Mutations in a nanobody designed against NblA

The target is phycobilisome degradation protein NblA from an unclassified Synechococcus, possibly a single domain of it: MKVLRESEISLVDQYLNASCFNKISDRTYQNMLSYESKADPIEKKLIKRIKEQVRHGKVVLSSESKVKA

The starting binder is a 123-residue nanobody (VHH): DVQLVESGGGLVQPGGSLRLSCAASGFTLSDYTMGWFRQAPGKEREFIGAIFKDVDVTFYAISEKGRFTISRDNSKNTLYLQMNSLRPEDTAVYYCAKLRGGRLRRPNRYSYWGQGTLVTVSS

Structure prediction before any mutation:
């Protein structure tokens, strides 16, 4: 059985993972942002939406900086 | 009790159109990404397309070639599949399902499969 790495799944599936589980890795998020200029119209809508969800705290970056006590 | 019930199937001539319905109970349909699949005799379930929660996106498998349209009526908690220009190879049992995990095209990432509705395209 082939193990799929996060970078090997489609942007659509990356979005759905984040949307379903309310978290996204910092690497996946930065890759989406870097890809946005080359993304197709559907992908652009998904990237725009995930940025809103992260900004509003609905989706949490899994590698967000540790908050000092 | 969560349930999805497909309806609207039947016998139709090639070139015809048909609208399938998927009535949801036990959950609010618009809170989830919902998919349509079909299964022809002797074949695995085939992804047709999906309508996303929380974003205005409807995604289709390339194989349907623009003949099918997915829509949702939130007031009736019902999902639709409009099928146009039907061909004999569209003959299958059609299913709707709720996405539970993040692989859009994979049937094992969906739940609450109903009994399906049979579409037969024949002269």
């Amino acid at each position: 059985m082939k193990v799929l790495r996060e970078s090997e799944i489609s942007l659509v599936d990356q979005y759905l993972n984040a949307s379903c589980f309310n978290k996204i890795s910092d690497r996946t998020y930065q890759n989406m942002l870097s890809y946005e200029s080359k993304a197709d119209p559907i992908e652009k809508k998904l990237i725009k939406r995930i940025k809103e969800q992260v900004r509003h705290g609905k989706v949490v970056l899994s590698s967000e900086s540790k908050v000092k006590a | 009790d969560v349930q999805l019930v497909e309806s609207g199937g039947g016998l139709v001539q090639p070139g015809g159109s048909l609208r399938l319905s998927c009535a949801a109970s036990g959950f609010t349909l618009s809170d989830y990404t919902m998919g349509w699949f079909r299964q022809a005799p002797g074949k695995e379930r085939e992804f047709i397309g999906a309508i996303f929660k929380d974003v205005d996106v409807t995604f289709y498998a390339i194989s349907e070639k623009g003949r099918f349209t997915i829509s949702r009526d939130n007031s009736k908690n019902t999902l639709y599949l409009q099928m146009n220009s039907l061909r004999p190879e569209d003959t299958a049992v059609y299913y709707c399902a709720k996405l539970r995990g993040g692989r859009l095209r994979r049937p094992n990432r969906y739940s609450y499969w109903g009994q399906g509705t049979l579409v037969t395209v024949s002269s």

The site is largely helical, with a hydrophobic patch formed by target Val12, Tyr15, Leu16 and Leu46 and charged neighbours at target Asp13, Lys45 and Arg49. The starting nanobody meets it through its CDR2 and CDR3 loops. Residues are numbered sequentially along each chain, not by an antibody scheme. All structures are predicted, and each binding outcome is computed from the predicted interface rather than measured. Every variant is made from and compared with the working design, the best sequence so far.

The first variant combines Phe52 to Met in CDR2 with Arg106 to Lys in CDR3. Phe52 lies against target Val12, Tyr15, Leu16 and Leu46, while Arg106 has no consistent contact. The variant is expected to be a much weaker binder and is set aside. It cannot be placed reliably on the target. Loss of the aromatic ring from the hydrophobic patch is a plausible cause, though the two mutations are not tested separately.

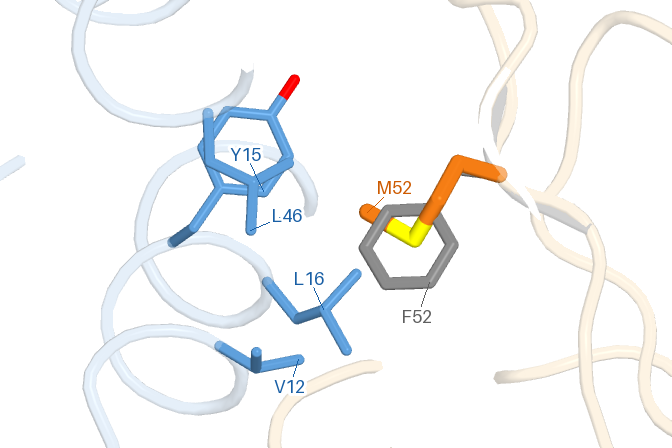
Phe52 to Met is overlaid on the working design's pose, with the old side chain gray, the new one orange, and target Val12, Tyr15, Leu16 and Leu46 blue. These views use one predicted model apiece and draw its polar contacts as dashes; the text follows the consensus of the predictions, so the two can differ.

Val55 to Glu changes a CDR2 residue that rests against target Tyr15, Leu46 and Arg49. A much weaker binder is expected, and Val55 stays. No dependable binding geometry emerges. Although glutamate could in principle pair with target Arg49, the cost of burying its charge near Tyr15 and Leu46 probably outweighs that attraction.

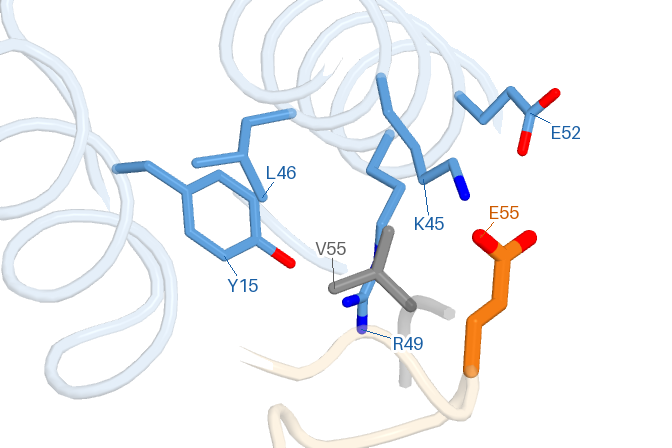
Val55 to Glu is shown with target Tyr15, Lys45, Leu46, Arg49 and Glu52.

In CDR3, Leu99 to Tyr replaces a side chain in contact with target Leu16. This variant is expected to be a weaker binder and is not kept. Tyr99 still meets target Leu16, and binder Asp56 gains a salt bridge to target Lys45, so the contacts do not explain the decline.

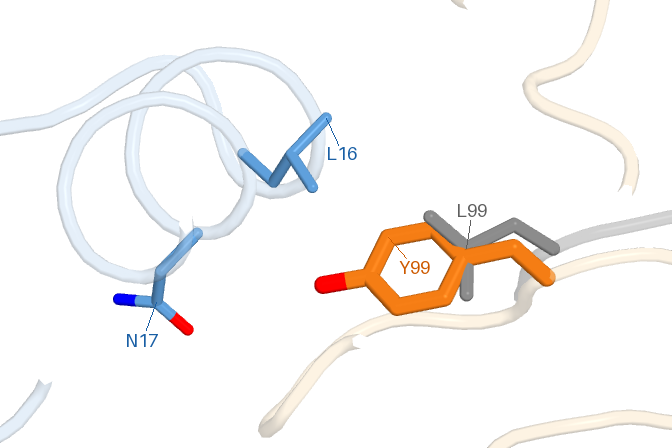
Leu99 to Tyr is shown beside target Leu16 and Asn17.

Val57 to Tyr and Arg103 to Tyr are introduced together. Val57 sits against target Lys45 and Leu46, and Arg103 against target Asp13. The result is expected to be a much weaker binder, and both mutations are dropped. Its position on the target is uncertain. A ring at 57 may crowd the helix, or losing the positive charge beside target Asp13 may be costly.

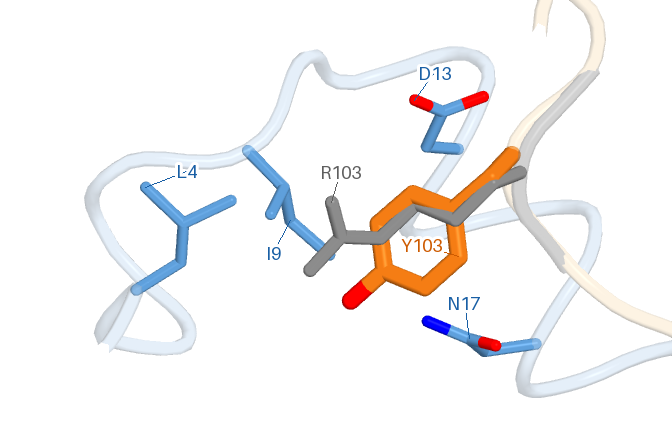
Arg103 to Tyr is overlaid on the working design's pose near target Leu4, Ile9, Asp13 and Asn17.

The next variant pairs Phe52 to Tyr with Val57 to Ile. Phe52 covers the target's hydrophobic patch, and Val57 adjoins it at target Lys45 and Leu46. The pair is expected to give a much weaker binder and is discarded. The prediction yields no trustworthy complex. A hydroxyl in nonpolar surroundings or extra bulk at 57 could each be responsible, suggesting that even conservative mutations can upset this region.

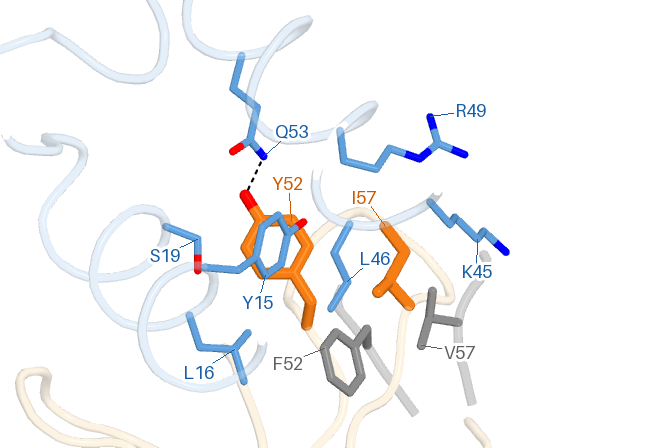
Phe52 to Tyr and Val57 to Ile appear with target residues including Tyr15, Leu16, Lys45 and Leu46.

Val57 to Glu alters the same neighbour of target Lys45 and Leu46, this time alone. The expectation is a much weaker binder, so valine is retained. The variant has no well-defined placement. As at position 55, a compact nonpolar contact seems to be worth more than an acid offered to a nearby positive charge.

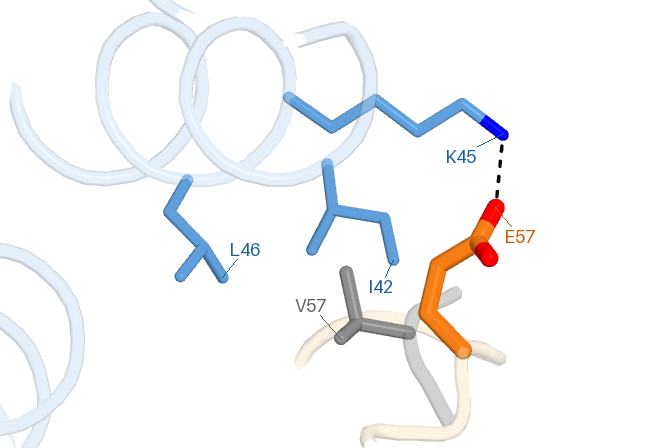
Val57 to Glu is shown with target Ile42, Lys45 and Leu46.

Thr58 to Ala in CDR2 accompanies Gly101 to Tyr in CDR3. Thr58 only grazes target Ile42, as Gly101 does target Cys20 and Phe21. This combination is expected to be a weaker binder and is not carried forward. Ala58 remains marginal, while Tyr101 settles against target Cys20 and Phe21. Binder Arg103 gains hydrogen bonds to the backbone of target Lys68 and Ala69, and binder Leu104 reaches target Val12. In CDR2, however, Asp54 loses its backbone hydrogen bond to target Arg49, and Val55 leaves target Tyr15 and Leu46. The gains, mostly peripheral, apparently fail to offset a looser hold on the central patch.

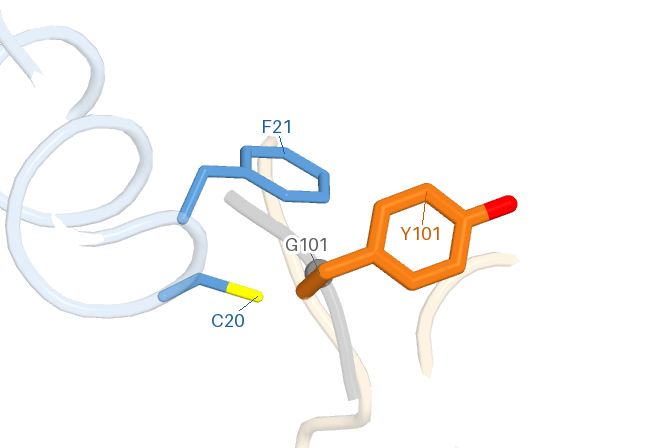
Gly101 to Tyr is shown beside target Cys20 and Phe21.

Val55 to Phe in CDR2 accompanies Gly102 to Leu in CDR3. Val55 contacts target Tyr15, Leu46 and Arg49, whereas Gly102 just brushes target Asp13, Leu16 and Asn17. The variant is expected to be a stronger binder and becomes the working design. Phe55 keeps the valine's partners, and Leu102 fits against target Asp13, Leu16, Asn17 and Val67. Binder Lys53 gains a hydrogen bond to the backbone of target Ser19, and binder Leu104 meets target Val12. Binder Arg103 trades its packing against target Asp13 for a backbone hydrogen bond. The backbone hydrogen bond from binder Asp56 to target Lys45 is lost, as is the contact of binder Val57 with target Leu46. Leucine plausibly fills space that glycine leaves empty, but this variant alone cannot apportion the credit.

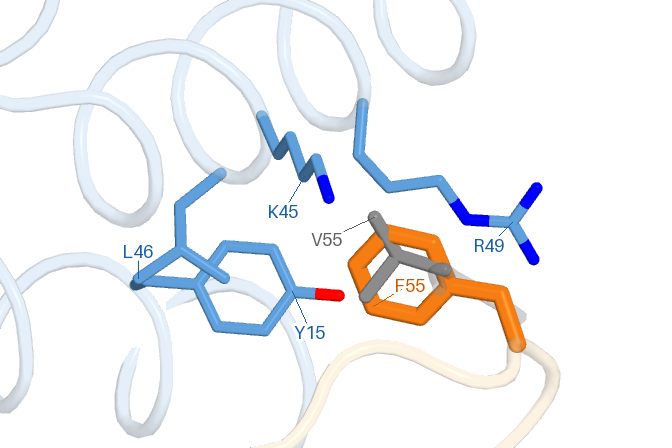
Val55 to Phe is shown with target Tyr15, Lys45, Leu46 and Arg49.

On this background, Phe52 to Arg is combined with Val57 to Ile. Phe52 still occupies the hydrophobic patch, and Val57 now lies against target Ile42 and Lys45. A much weaker binder is expected, and neither mutation is kept. No reliable bound arrangement is found. Arginine is probably ill suited to burial among nonpolar side chains, although Ile57, present here and alongside Tyr52, may contribute in both cases.

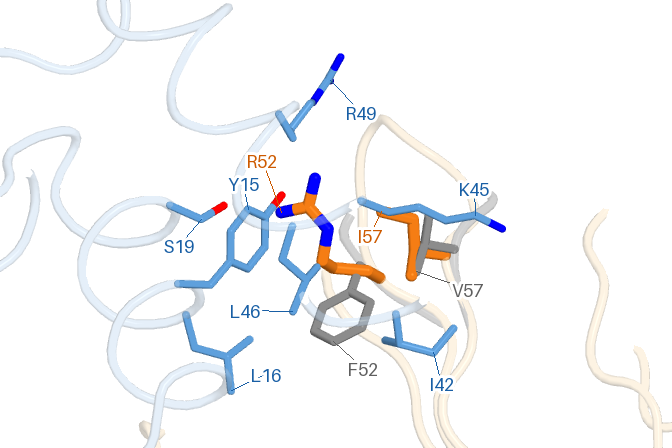
Phe52 to Arg and Val57 to Ile are overlaid on the working design's pose among target residues including Tyr15, Leu16, Ile42, Lys45 and Leu46.

Phe55 to Trp comes with Thr58 to Leu. Phe55 rests on target Tyr15, Leu46 and Arg49, and Thr58 is at the edge of contact with target Ile42. The variant is expected to be a much weaker binder, leaving the working design unchanged. Its docking is unresolved. Tryptophan may exceed the room at 55, or replacing the β-branched threonine may disturb the shape of CDR2.

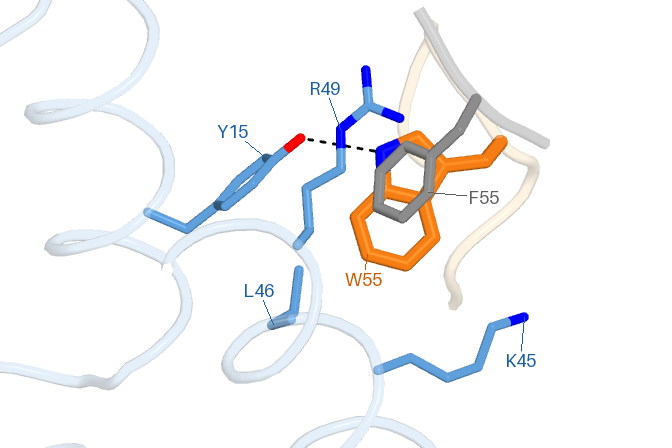
Phe55 to Trp is shown with target Tyr15, Lys45, Leu46 and Arg49.

Phe59 to Met changes a CDR2 residue that leans on target Val12. This single mutation is expected to make a stronger binder, and it joins the working design. Met59 retains target Val12 and also reaches target Ile42. Its flexible, nonpolar chain probably spans the two better than a rigid ring does.

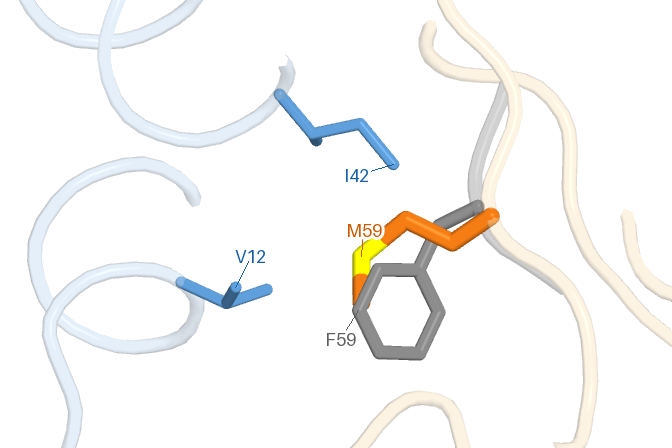
Phe59 to Met is shown with target Val12 and Ile42.

Arg105 to Leu affects a CDR3 residue with no persistent target contact. The variant is expected to be a much weaker binder, so Arg105 remains. Leu105 makes no lasting contact either, but other interactions disappear: the hydrogen bond from binder Lys53 to target Ser19, and the packing of binder Met59 with target Ile42 and binder Leu102 with target Asp13. The effect seems indirect, perhaps because arginine supports the loop conformation that seats the nanobody.

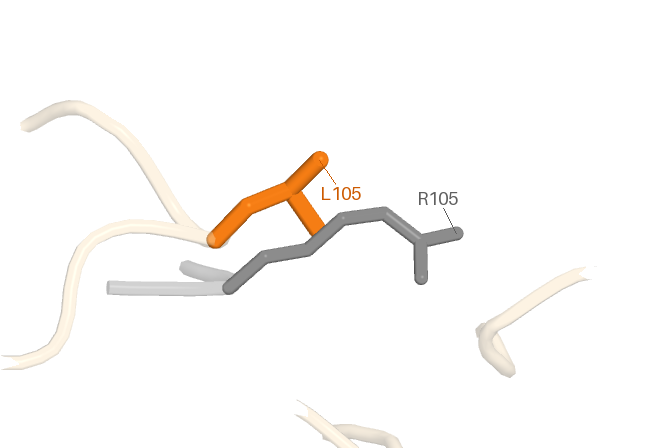
Arg105 to Leu is shown with no target residue close enough to draw.

Phe55 to Val restores the starting residue where the ring meets target Tyr15, Leu46 and Arg49. It is expected to be about an equally strong binder, and the working design keeps Phe55. Val55 touches the same residues plus target Lys45. Binder Asp56 and Val57 recover their contacts with target Lys45 and Leu46, respectively, and binder Arg109 hydrogen bonds to the backbone of target Lys68. Meanwhile binder Leu102 loses target Leu16 and Val67, and binder Leu104 loses target Val12. Since the ring is dispensable here, the earlier joint gain probably owes more to Gly102 to Leu.

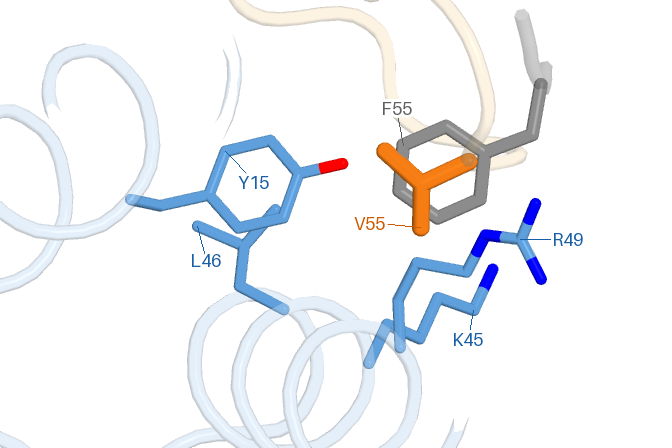
Phe55 to Val is shown with target Tyr15, Lys45, Leu46 and Arg49.

Phe55 to Met is paired with Met59 to Tyr. Phe55 contacts target Tyr15, Leu46 and Arg49, while Met59 bridges target Val12 and Ile42. Together they are expected to produce a weaker binder and are not adopted. Met55 keeps target Tyr15 and Arg49 but misses Leu46, and Tyr59 loses target Val12 and only skims Ile42. Thinner hydrophobic packing at either position could account for the result.

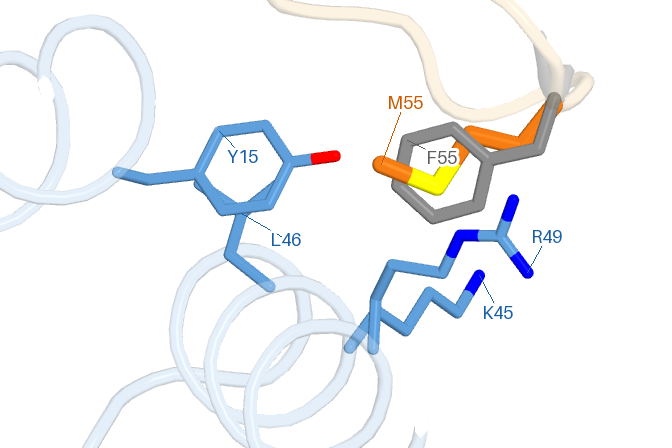
Phe55 to Met is shown with target Tyr15, Lys45, Leu46 and Arg49.

Another variant carries Asp54 to Tyr and Met59 to Trp. Asp54 now has only slight contact with target Arg49, and Met59 lies against target Val12 and Ile42. It is expected to be a much weaker binder and is set aside. The modelled complex is too uncertain to assign contacts. Tryptophan may be too bulky for the space methionine fills, and removing the aspartate may also matter.

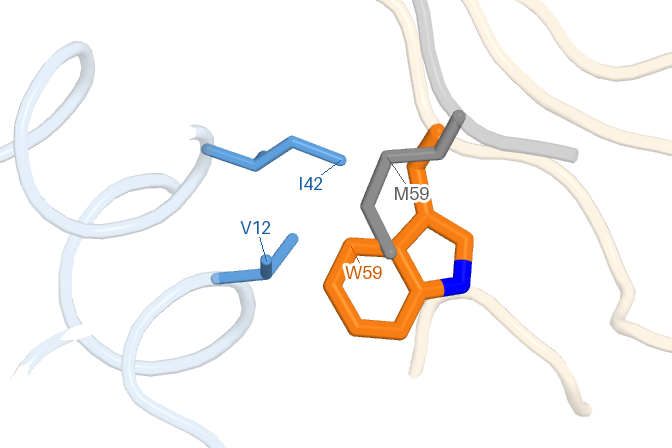
Met59 to Trp is shown with target Val12 and Ile42.

Asp54 to Glu, made alone, lengthens the acid that lightly touches target Arg49. A much weaker binder is expected, and Asp54 stays. No convincing placement results. Because the charge is unchanged, the short aspartate may be needed to shape the CDR2 turn, although its target contact does not show this.

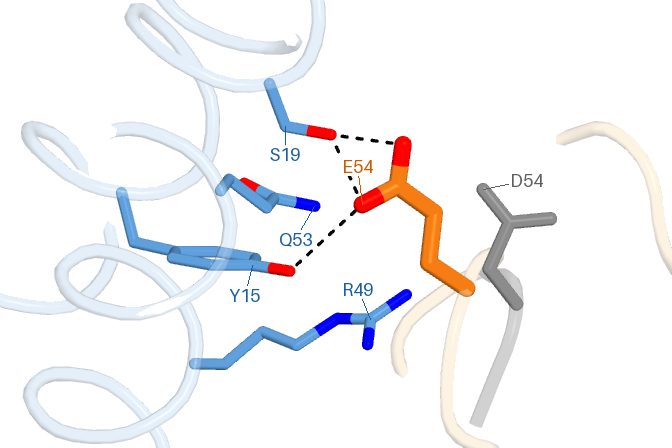
Asp54 to Glu is shown with target Tyr15, Ser19, Arg49 and Gln53.

The best design overall carries Val55 to Phe, Phe59 to Met and Gly102 to Leu. It is expected to be a stronger binder than the starting nanobody, and its interface is predicted with moderate confidence.

Its sequence is: DVQLVESGGGLVQPGGSLRLSCAASGFTLSDYTMGWFRQAPGKEREFIGAIFKDFDVTMYAISEKGRFTISRDNSKNTLYLQMNSLRPEDTAVYYCAKLRGLRLRRPNRYSYWGQGTLVTVSS

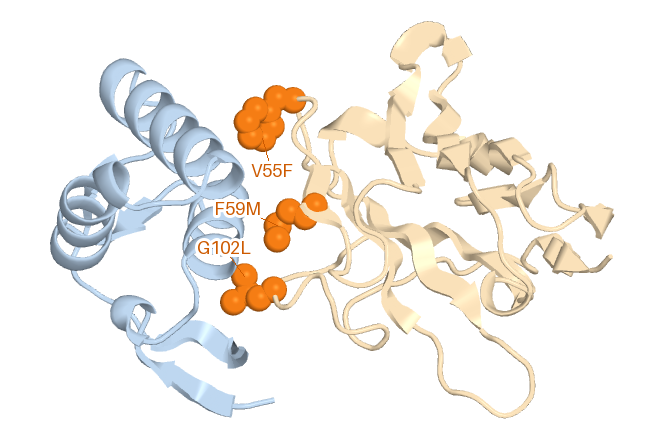
The whole final complex shows the target in pale blue and the binder in pale orange, with side chains that differ from the start as orange spheres.

For this target, the predictions favor closely fitted nonpolar side chains over the helical patch. In CDR2 that means Phe52 against target Val12, Tyr15, Leu16 and Leu46, Phe or Val at 55, a compact Val57, and a flexible Met59 spanning target Val12 and Ile42. In CDR3 they favor leucines at 99, 102 and 104 around target Leu16, which binder Thr33 also touches. Hydrogen bonds supplement this packing, from binder Lys53, Arg103 and Arg109 to target Ser19, Asp13 and Ala69, respectively.

The predictions disfavor glutamate at binder positions 55 and 57, despite the target's nearby positive charges, and tyrosine at 99. Replacing Phe52, enlarging Val57, or placing Trp at 55 or Tyr or Trp at 59 also looks unfavorable, though that evidence comes only from paired mutations. They also favor keeping binder Asp54 and Arg105, which make little or no direct contact yet appear to support the residues that do.